# Designing a nanobody against a bacterial acetyltransferase

The target is a bacterial GCN5-related N-acetyltransferase, possibly one domain of a larger protein. The site considered here spans helices, strands and loops, and mixes charged, polar and hydrophobic residues.

Target sequence: MSRVSEADGPAADPKTRDPKTRDPKTRDPKIREAQIREATIADVPRIVPLIESAYRGDSSRGGWTTEADLLDGQRTDEADVTAAVTDAGSRMILAEDGDDLLACCLVQHRGTYAYFGMFAVSPTSQGTGLGKRVLAVAEDLARDDLGLTTMHMTVIRQRADLIAWYVRRGYKQTGEMRPFPYGDLRFGKPRRDDLEFEVLVKELV

Starting nanobody (VHH) sequence: QLQLVESGGGLVQAGGSMRLSCAASRNTFTFTVGWHRQAPGKQRELVAKIRKESTNYADSVKGRFTISRDNTKNTVYLQMNSLKVEDTAVYYCAAFDFFFLDYYWGQGTQVTVSS

In silico complex, binder last:
Amino acid sequence: MSRVSEADGPAADPKTRDPKTRDPKTRDPKIREAQIREATIADVPRIVPLIESAYRGDSSRGGWTTEADLLDGQRTDEADVTAAVTDAGSRMILAEDGDDLLACCLVQHRGTYAYFGMFAVSPTSQGTGLGKRVLAVAEDLARDDLGLTTMHMTVIRQRADLIAWYVRRGYKQTGEMRPFPYGDLRFGKPRRDDLEFEVLVKELV
Amino acid sequence: QLQLVESGGGLVQAGGSMRLSCAASRNTFTFTVGWHRQAPGKQRELVAKIRKESTNYADSVKGRFTISRDNTKNTVYLQMNSLKVEDTAVYYCAAFDFFFLDYYWGQGTQVTVSS
């Protein structure tokens, strides 16, 4: 789990260098090119399984974004995702390779700052640098399209590997905490009673 | 962006009743909406929350306070009965966003319960 947060991907397994990968000085465009675009409502049925695969249950345990040790149950449903995609103040970004949906995130205009959330990378695509690309696109959208100079997010405080990953991308831990919504079954069934969210912030240059 | 505006606060005698309103600038169907309160010198605490048909209350207000929603007005209410001096506080409306894992807050409305 923690080794995936290094975002090195290739260093987590001594045999990650597949002999069929190209010569280092030549690059096959297909190896580096997931296509990144904004979601439409037609994408919603594919987004829900992606989020669930990245955050919950046994399938998520192969990835560094898993919440399976902290929470049981679903993270989201089609109604929630539809609301996010159709909300005028929010932009959902997808990364895909053909028919395969590999990653998503949400960026929201909060008046004076942008808010980043629902960041999911398929466990099978983690460690490839895809997460860094998606985050960078979200930051570019916030700065260049929305005209905002600060990005905020919240992260479950106990997800230290995820927080470390964001810190490596230039985010700062603020120490500002938000209460976890205990007793709200929509978010899932918590496996511990000390969960809370920490606010992370980055200045977008 | 979601804006929340509280109203209905004021002065009330102990044993009395009061209803607070939280008007949202848009549909809050995908949010958990709740009331929190902060008495002088104390930390803000959850009072009641609602998501769809599910409600939850702090032990100190169970049986006296009722949270409800009018979906046609994007408004959440807190009916406060049998009020006590210790219910005196600024009451804040909050909406929790499950996608962003963060809260939107209103400006607060003062409730003062006199003996």
């Amino acid at each position: 789990m923690s080794r995936v947060s290094e975002a090195d991907g290739p260093a987590a397994d001594p045999k990650t260098r597949d002999p069929k990968t190209r010569d280092p000085k030549t690059r096959d465009p297909k190896i580096r090119e997931a296509q990144i675009r904004e979601a439409t409502i037609a994408d919603v049925p594919r987004i829900v399984p992606l989020i669930e695969s990245a955050y919950r249950g046994d399938s998520s345990r192969g990835g560094w974004t898993t919440e399976a040790d902290l929470l049981d149950g679903q993270r989201t449903d089609e109604a929630d995702v539809t609301a996010a995609v159709t909300d005028a103040g929010s932009r959902m970004i997808l990364a895909e390779d053909g028919d395969d949906l590999l990653a998503c995130c949400l960026v929201q205009h909060r008046g004076t700052y942008a808010y980043f959330g629902m960041f999911a990378v398929s466990p099978t695509s983690q460690g490839t640098g895809l997460g860094k690309r998606v985050l960078a696109v979200a930051e570019d959208l916030a700065r260049d399209d929305l005209g905002l100079t600060t990005m905020h997010m919240t992260v479950i405080r106990q997800r230290a590997d995820l927080i470390a990953w964001y810190v490596r991308r230039g985010y700062k831990q603020t120490g500002e905490m938000r209460p976890f919504p205990y007793g709200d079954l929509r978010f899932g069934k918590p496996r511990r009673d000390d969960l809370e969210f920490e606010v992370l912030v980055k200045e977008l240059v | 962006q979601l804006q929340l505006v509280e109203s209905g606060g004021g002065l009330v005698q102990a044993g009395g009743s009061m209803r607070l309103s939280c008007a949202a600038s848009r549909n809050t169907f995908t949010f958990t909406v709740g009331w929190h309160r902060q008495a002088p010198g104390k930390q803000r605490e959850l009072v009641a929350k609602i998501r769809k048909e599910s409600t939850n209350y702090a032990d100190s207000v169970k049986g006296r306070f009722t949270i409800s929603r009018d979906n046609t007005k994007n408004t959440v209410y807190l009916q406060m009965n049998s009020l006590k001096v210790e219910d005196t506080a600024v009451y804040y409306c909050a909406a929790f966003d499950f996608f962003f894992l963060d809260y939107y807050w209103g400006q607060g409305t003062q409730v003062t319960v006199s003996s």

Residues are numbered sequentially along each chain, not by an antibody scheme. Every structure and outcome here is a computational prediction, and none comes from an experiment. Each mutant is made from the template, the best design so far. The first template is the starting nanobody, which has no reliably modelled position on the target.

## 1. Lys52→Arg + Tyr103→His

What happens when the nanobody receives Lys52→Arg + Tyr103→His, in its CDR2 and CDR3 loops respectively?

Prediction: Computed binding goes up, and this mutant becomes the template. A defined pose emerges, with Arg52 forming salt bridges to target Asp77 and Asp80, and His103 resting against target Pro179. Because the changes arrive together, this comparison cannot credit either alone.

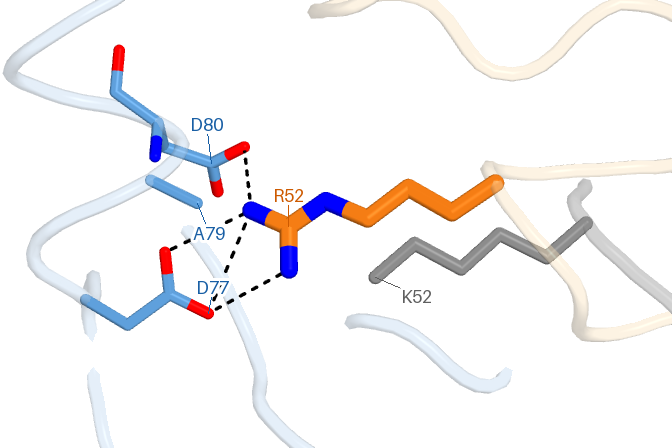
Lys52→Arg, with the old side chain gray, the new one orange, and target Asp77, Ala79 and Asp80 blue. These views use one predicted model apiece and draw its polar contacts as dashes; the text follows the consensus of the predictions, so the two can differ.

## 2. Arg26→Tyr

How does Arg26→Tyr, in CDR1, affect the design?

Prediction: The predicted effect is strongly negative, so Arg26 stays. Arginine pairs with target Asp87, whereas the mutant cannot be placed with confidence. Tyrosine has no positive charge, which suggests that this salt bridge helps position the nanobody.

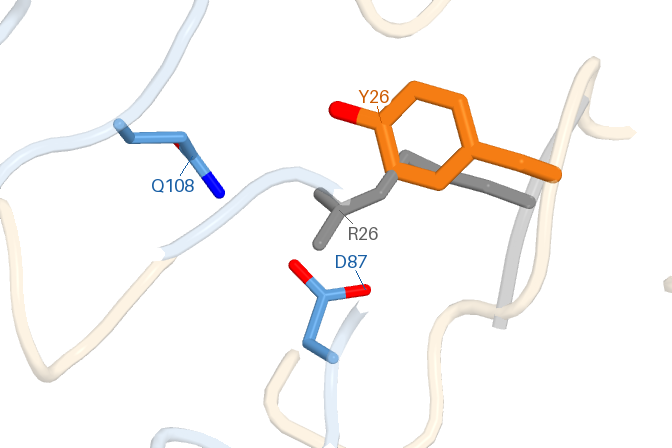
Arg26→Tyr beside target Asp87 and Gln108.

## 3. Leu101→Val

What follows from Leu101→Val, an exchange of hydrophobic residues in CDR3?

Prediction: The mutant is a far poorer predicted binder and is set aside. Leu101 lies against target Thr154 and Phe197, and its backbone hydrogen-bonds to Thr154. With valine, no dependable pose remains. Being shorter and branched nearer the backbone, it may fail to reach the same surface.

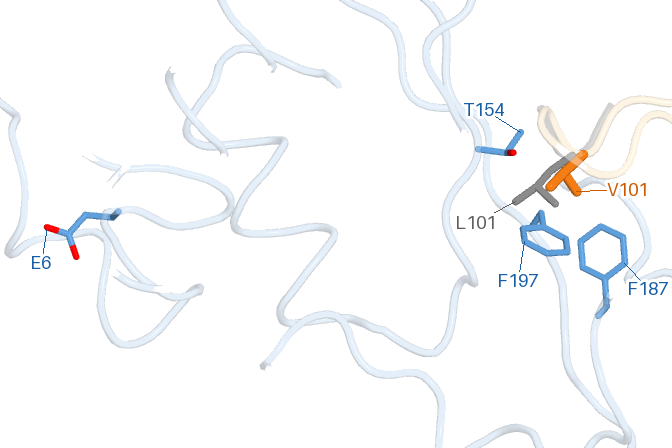
Leu101→Val with target Thr154, Phe187 and Phe197.

## 4. Arg52→Ser

What does Arg52→Ser do in CDR2?

Prediction: Computed binding goes down sharply, and the template is unchanged. Arg52 bridges to target Asp77 and Asp80, while the serine mutant has no settled placement. A short, neutral side chain probably offers this acidic patch neither the reach nor the charge it needs.

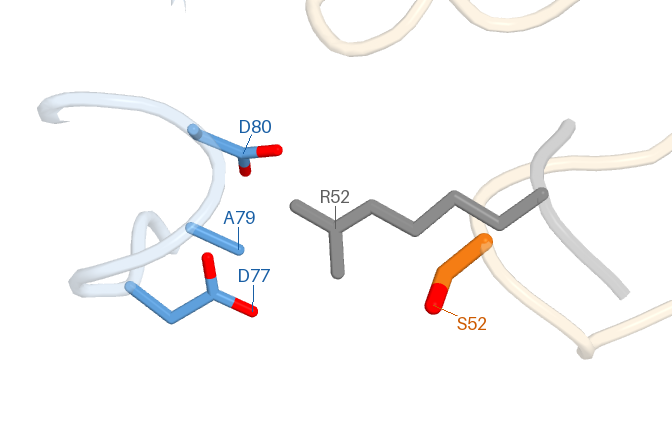
Arg52→Ser near target Asp77, Ala79 and Asp80.

## 5. Phe98→Met

How does the design respond to Phe98→Met, which replaces a CDR3 ring with a flexible chain?

Prediction: The modelled interaction gets stronger, and Met98 is carried forward. Phenylalanine touches target Asp184, Arg186 and Phe187. Methionine keeps the Phe187 contact and adds a hydrogen bond from its backbone to target Arg75. Next door, binder Phe99 gains a backbone-to-backbone hydrogen bond with target Met118, so the flexibility may let the loop settle more closely.

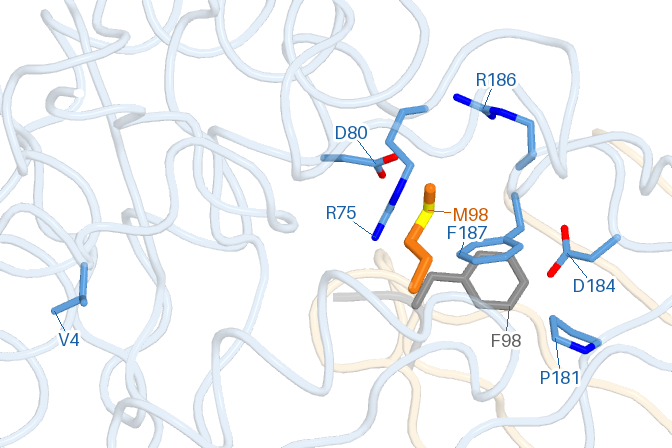
Phe98→Met among target Arg75, Asp184, Arg186 and Phe187.

## 6. His103→Tyr

What comes of His103→Tyr, which restores the original CDR3 residue?

Prediction: This mutant is superior by the score and becomes the template. Both rings contact target Pro179 and hydrogen-bond to its backbone, but tyrosine also reaches target Arg178, a plausible benefit of its size. Binder Asp102 gains a hydrogen bond to target Tyr115, binder Lys49 switches its bond from the backbone of target Gly183 to that of Tyr182, and binder Phe29 leaves target Ala83. The first mutant's gain therefore probably comes from Arg52.

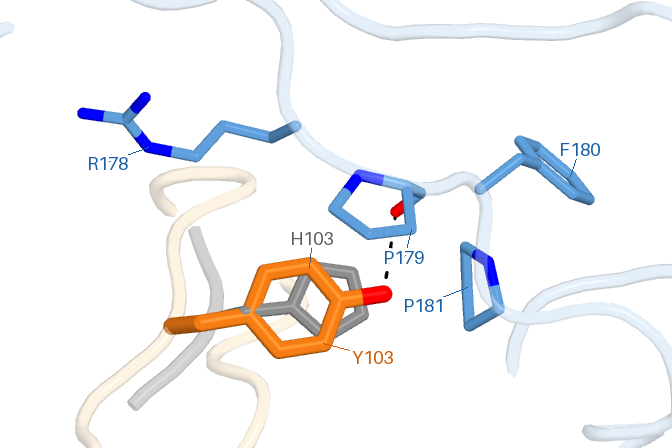
His103→Tyr alongside target Arg178, Pro179, Phe180 and Pro181.

## 7. Phe99→Arg

What is the effect of putting a charge into CDR3 with Phe99→Arg?

Prediction: The predicted effect is negative, and Phe99 is retained. Its ring sits among target Asp80, Val81, Ala84, Leu106 and Met118. Arginine gains a salt bridge to target Asp87 but gives up Asp80 and Val81. Binder Thr30 and Met98 add packing, although Met98 loses its bond to target Arg75. This largely hydrophobic pocket seems to favor a ring over an extra charge pair.

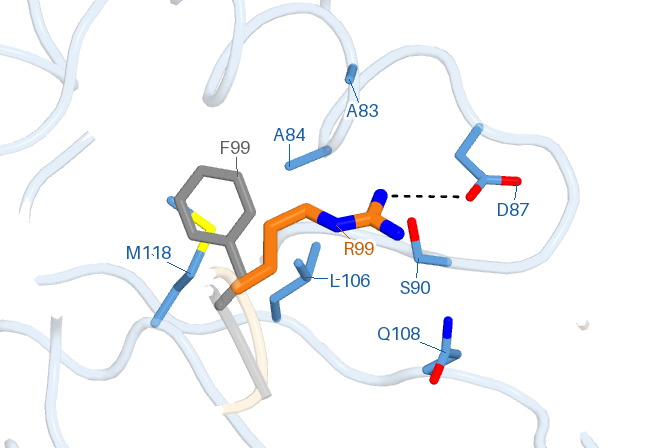
Phe99→Arg with target Ala84, Asp87, Leu106 and Met118.

## 8. Arg52→Lys

How does Arg52→Lys, which preserves the charge in CDR2, compare?

Prediction: The mutant is a poorer predicted binder, so arginine remains. Both residues form salt bridges with target Asp77 and Asp80, and lysine even avoids a close approach to the like-charged target Arg186. The contacts do not explain the loss, though arginine's broader charged group may engage the aspartates better.

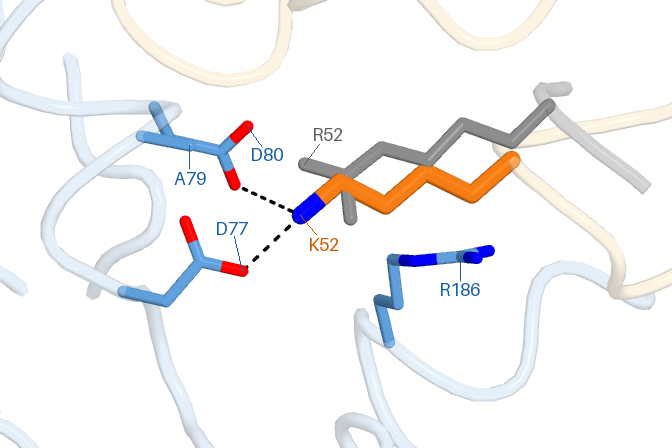
Arg52→Lys near target Asp77, Asp80 and Arg186.

## 9. Phe100→Asp

Where does Phe100→Asp, in CDR3, leave the design?

Prediction: The modelled interaction gets much weaker, and the change is dropped. Phe100 covers target strand residues Leu106, Val107, Gln108, Tyr115, Phe116 and Gly117, while its backbone bonds to target Thr154. With aspartate, the pose becomes uncertain. A small, charged group is probably ill suited to a surface that a phenyl ring shields from water.

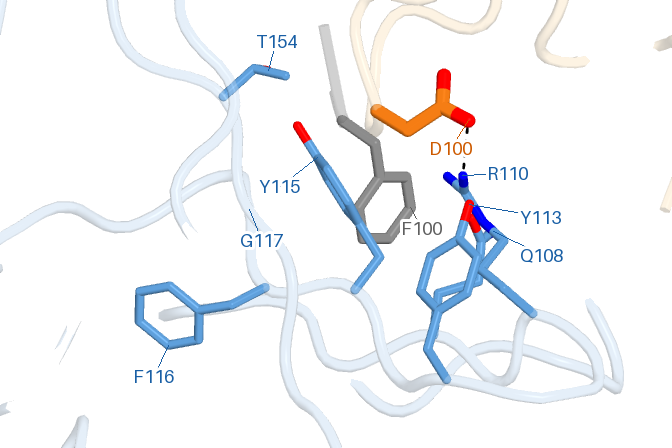
Phe100→Asp with target Gln108, Tyr115, Phe116, Gly117 and Thr154.

## 10. Arg51→Tyr

What happens with Arg51→Tyr in CDR2?

Prediction: The predicted effect is positive, and Tyr51 joins the template. Arg51 forms a salt bridge with target Asp80 but lies against the positive target Arg186. Tyrosine hydrogen-bonds to Asp80 and still contacts Arg186, presumably relieving repulsion. Binder Thr30 and Thr32 now hydrogen-bond to Arg186, which is no longer close to binder Arg52. Elsewhere, binder Gln1 gains a bond to the backbone of target Arg110, and binder Met98 loses its bond to target Arg75.

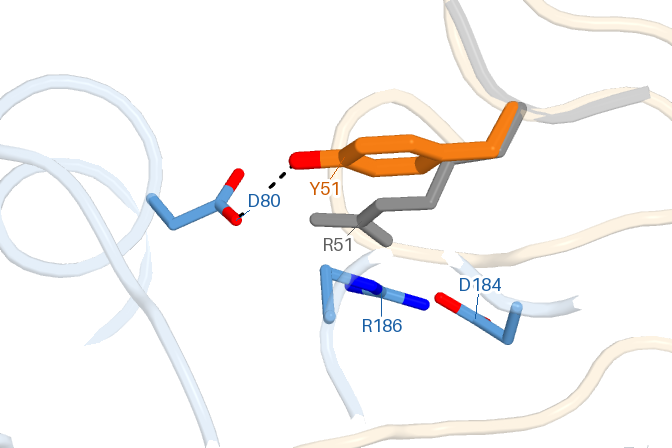
Arg51→Tyr beside target Asp80, Asp184 and Arg186.

## 11. Phe100→His

What results from exchanging CDR3 rings through Phe100→His?

Prediction: Computed binding goes down steeply, and Phe100 stays. Histidine still touches target Leu106, Gln108 and Tyr115, and its backbone bonds to Tyr115 as well as Thr154. However, it loses target Val107, Phe116 and Gly117. The smaller, more polar ring apparently covers these strands too incompletely for the added bond to compensate.

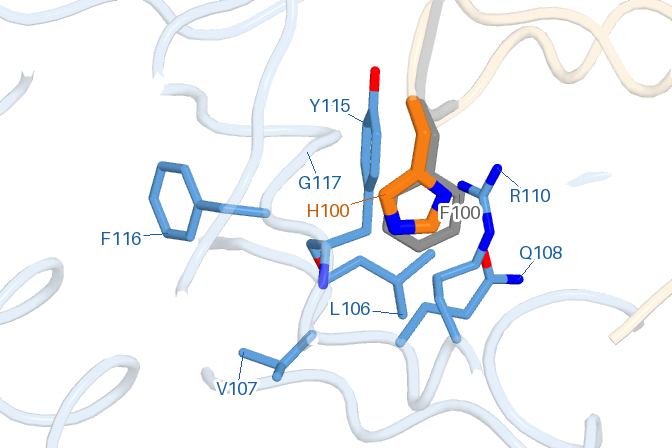
Phe100→His with target Leu106, Val107, Gln108, Tyr115 and Phe116.

## 12. Leu101→Gln

How does the polar change Leu101→Gln fare in CDR3?

Prediction: Computed binding is about the same, and the template keeps leucine. Glutamine preserves the backbone bond to target Thr154 and the contact with target Phe197. It loses target Phe187 but adds a hydrogen bond to the Thr154 backbone, perhaps an even trade. Given the valine result, reach and shape seem to matter more here than hydrophobicity.

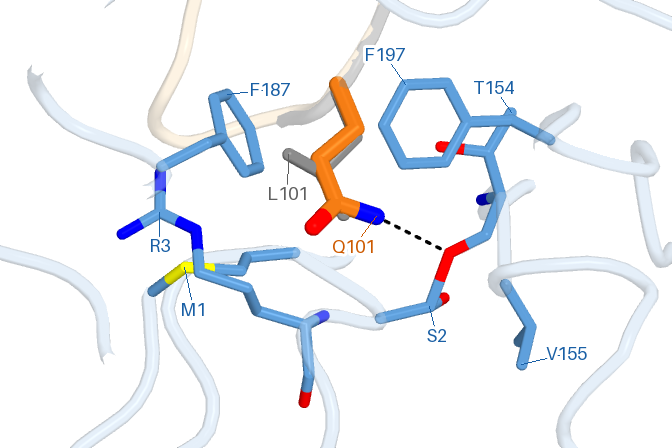
Leu101→Gln near target Thr154, Val155, Phe187 and Phe197.

## 13. Phe96→Tyr

What does adding a hydroxyl group to CDR3 through Phe96→Tyr do?

Prediction: The mutant is far inferior by the score and is discarded. Either ring contacts target Pro181, Phe187 and Phe197, and the only contact lost is between binder Tyr103 and target Arg178. That hardly explains so large a drop. One possibility is that burying a hydroxyl among nonpolar residues is costly.

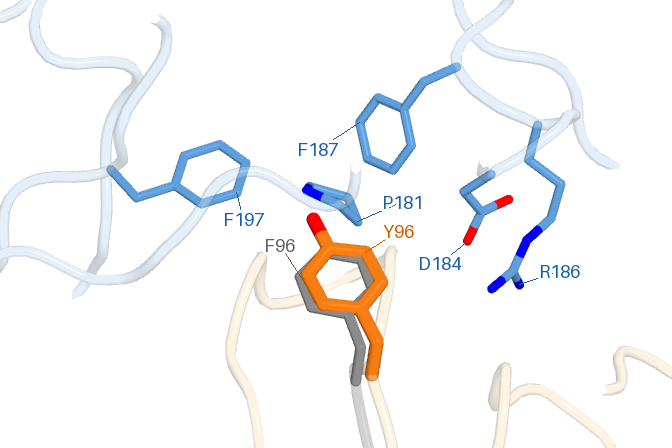
Phe96→Tyr among target Pro181, Phe187 and Phe197.

## 14. Phe100→Trp

How does a larger CDR3 ring, from Phe100→Trp, perform?

Prediction: The predicted effect is severely negative, leaving the template as it is. Phenylalanine lies across the target strands around Leu106 and Tyr115, but tryptophan yields no trustworthy pose and may simply be too bulky. Together with aspartate and histidine, it suggests a pocket selective for both size and nonpolar character.

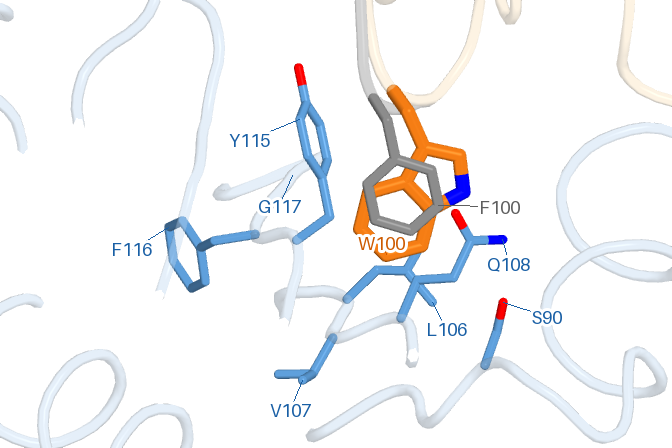
Phe100→Trp with target Ser90, Leu106, Gln108 and Tyr115.

## 15. Tyr103→Arg

Which way does Tyr103→Arg, in CDR3, move the design?

Prediction: The modelled interaction gets far weaker, so tyrosine is kept. Tyr103 rests on target Arg178 and Pro179 and bonds to the Pro179 backbone. Arginine only grazes target Pro179 and Pro181, and binder Asp102 loses its bond to target Tyr115. Repulsion from Arg178 may add to the cost of removing the ring.

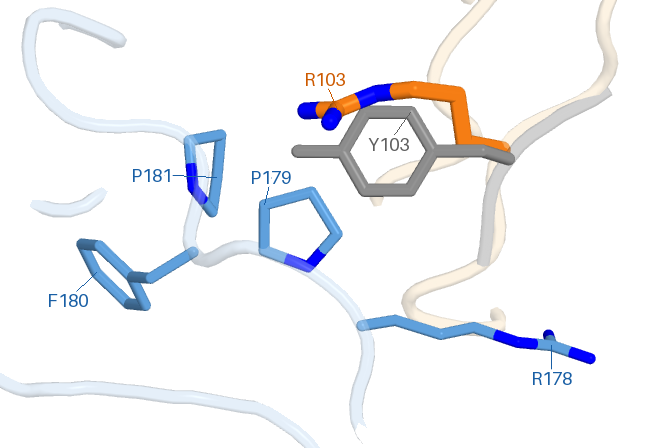
Tyr103→Arg alongside target Arg178, Pro179 and Pro181.

## 16. Tyr103→Ser

What about Tyr103→Ser at the same position?

Prediction: Computed binding goes down, and the change is not adopted. Serine makes no lasting contact in place of those with target Arg178 and Pro179. Binder Asp102 and Tyr104 lose hydrogen bonds to target Tyr115 and Gln108 respectively, while binder Lys49 gains one to the backbone of target Gly183. The penalty is milder than arginine's, possibly because serine is uncharged.

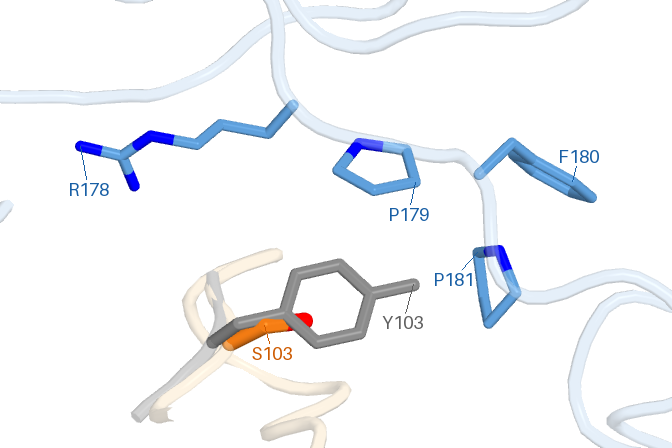
Tyr103→Ser beside target Arg178, Pro179 and Pro181.

## 17. Met98→Trp

What is the outcome of Met98→Trp in CDR3?

Prediction: The mutant is a much poorer predicted binder, and Met98 stays. In this template, methionine touches target Gln74, Arg186 and Phe187. Tryptophan trades Gln74 for target Pro181 and Asp184, and its backbone bonds to target Arg75. Binder Tyr51 gains a hydrogen bond to Arg186, but binder Thr32 loses its own, and binder Phe96 parts from Phe187. As with phenylalanine here, a rigid ring may hinder its neighbors.

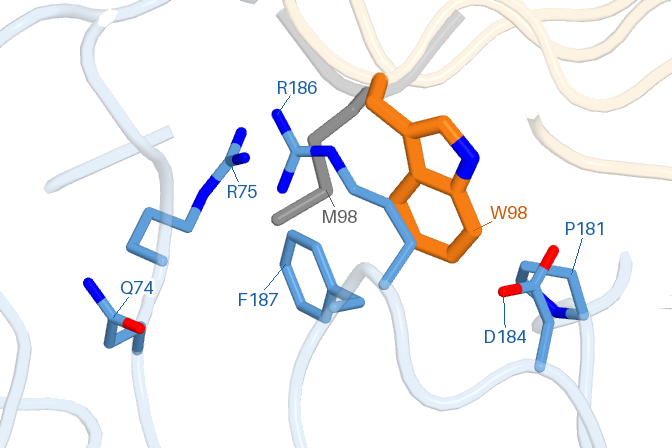
Met98→Trp among target Gln74, Arg75, Pro181, Arg186 and Phe187.

## The final design

The best design is mutant 10, which differs from the start by Arg51→Tyr + Lys52→Arg + Phe98→Met. It is a far better predicted binder than the starting nanobody, and its interface is modelled with confidence.

Final sequence: QLQLVESGGGLVQAGGSMRLSCAASRNTFTFTVGWHRQAPGKQRELVAKIYRESTNYADSVKGRFTISRDNTKNTVYLQMNSLKVEDTAVYYCAAFDMFFLDYYWGQGTQVTVSS

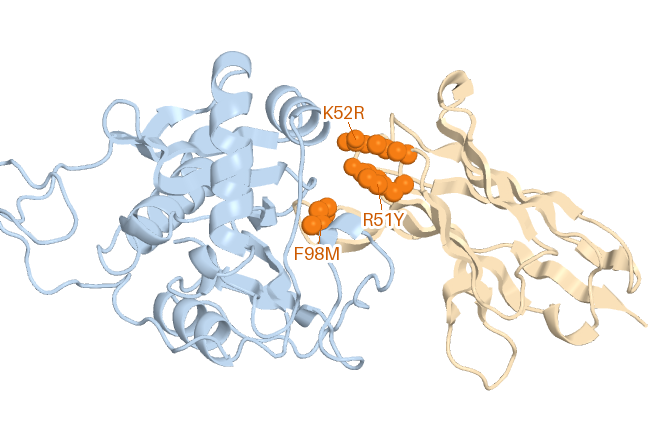
The final complex, with the target pale blue, the binder pale orange, and side chains that differ from the start as orange spheres.

## What this target wants from a binder

The predictions favor a closely fitted, largely hydrophobic CDR3. Binder Phe96 meets the target's Pro181, Phe187 and Phe197, while binder Phe99 and Phe100 cover the surface around target Leu106. Position 98 does best with flexible methionine, 101 accepts leucine or glutamine, and 103 prefers tyrosine against target Arg178 and Pro179.

Around this core, they favor binder Arg26 facing target Asp87, and binder Arg52 facing target Asp77 and Asp80. At binder position 51, neutral tyrosine is preferred to arginine, probably because target Arg186 lies so close.

The changes to avoid, by these predictions, are removing the charge at 26 or 52, adding a hydroxyl at 96, placing large rings at 98, putting arginine at 99, shortening 101 to valine, and removing the ring at 103. Position 100 looks especially strict, with every replacement tried, whether smaller or larger, computed to bind far more weakly than phenylalanine.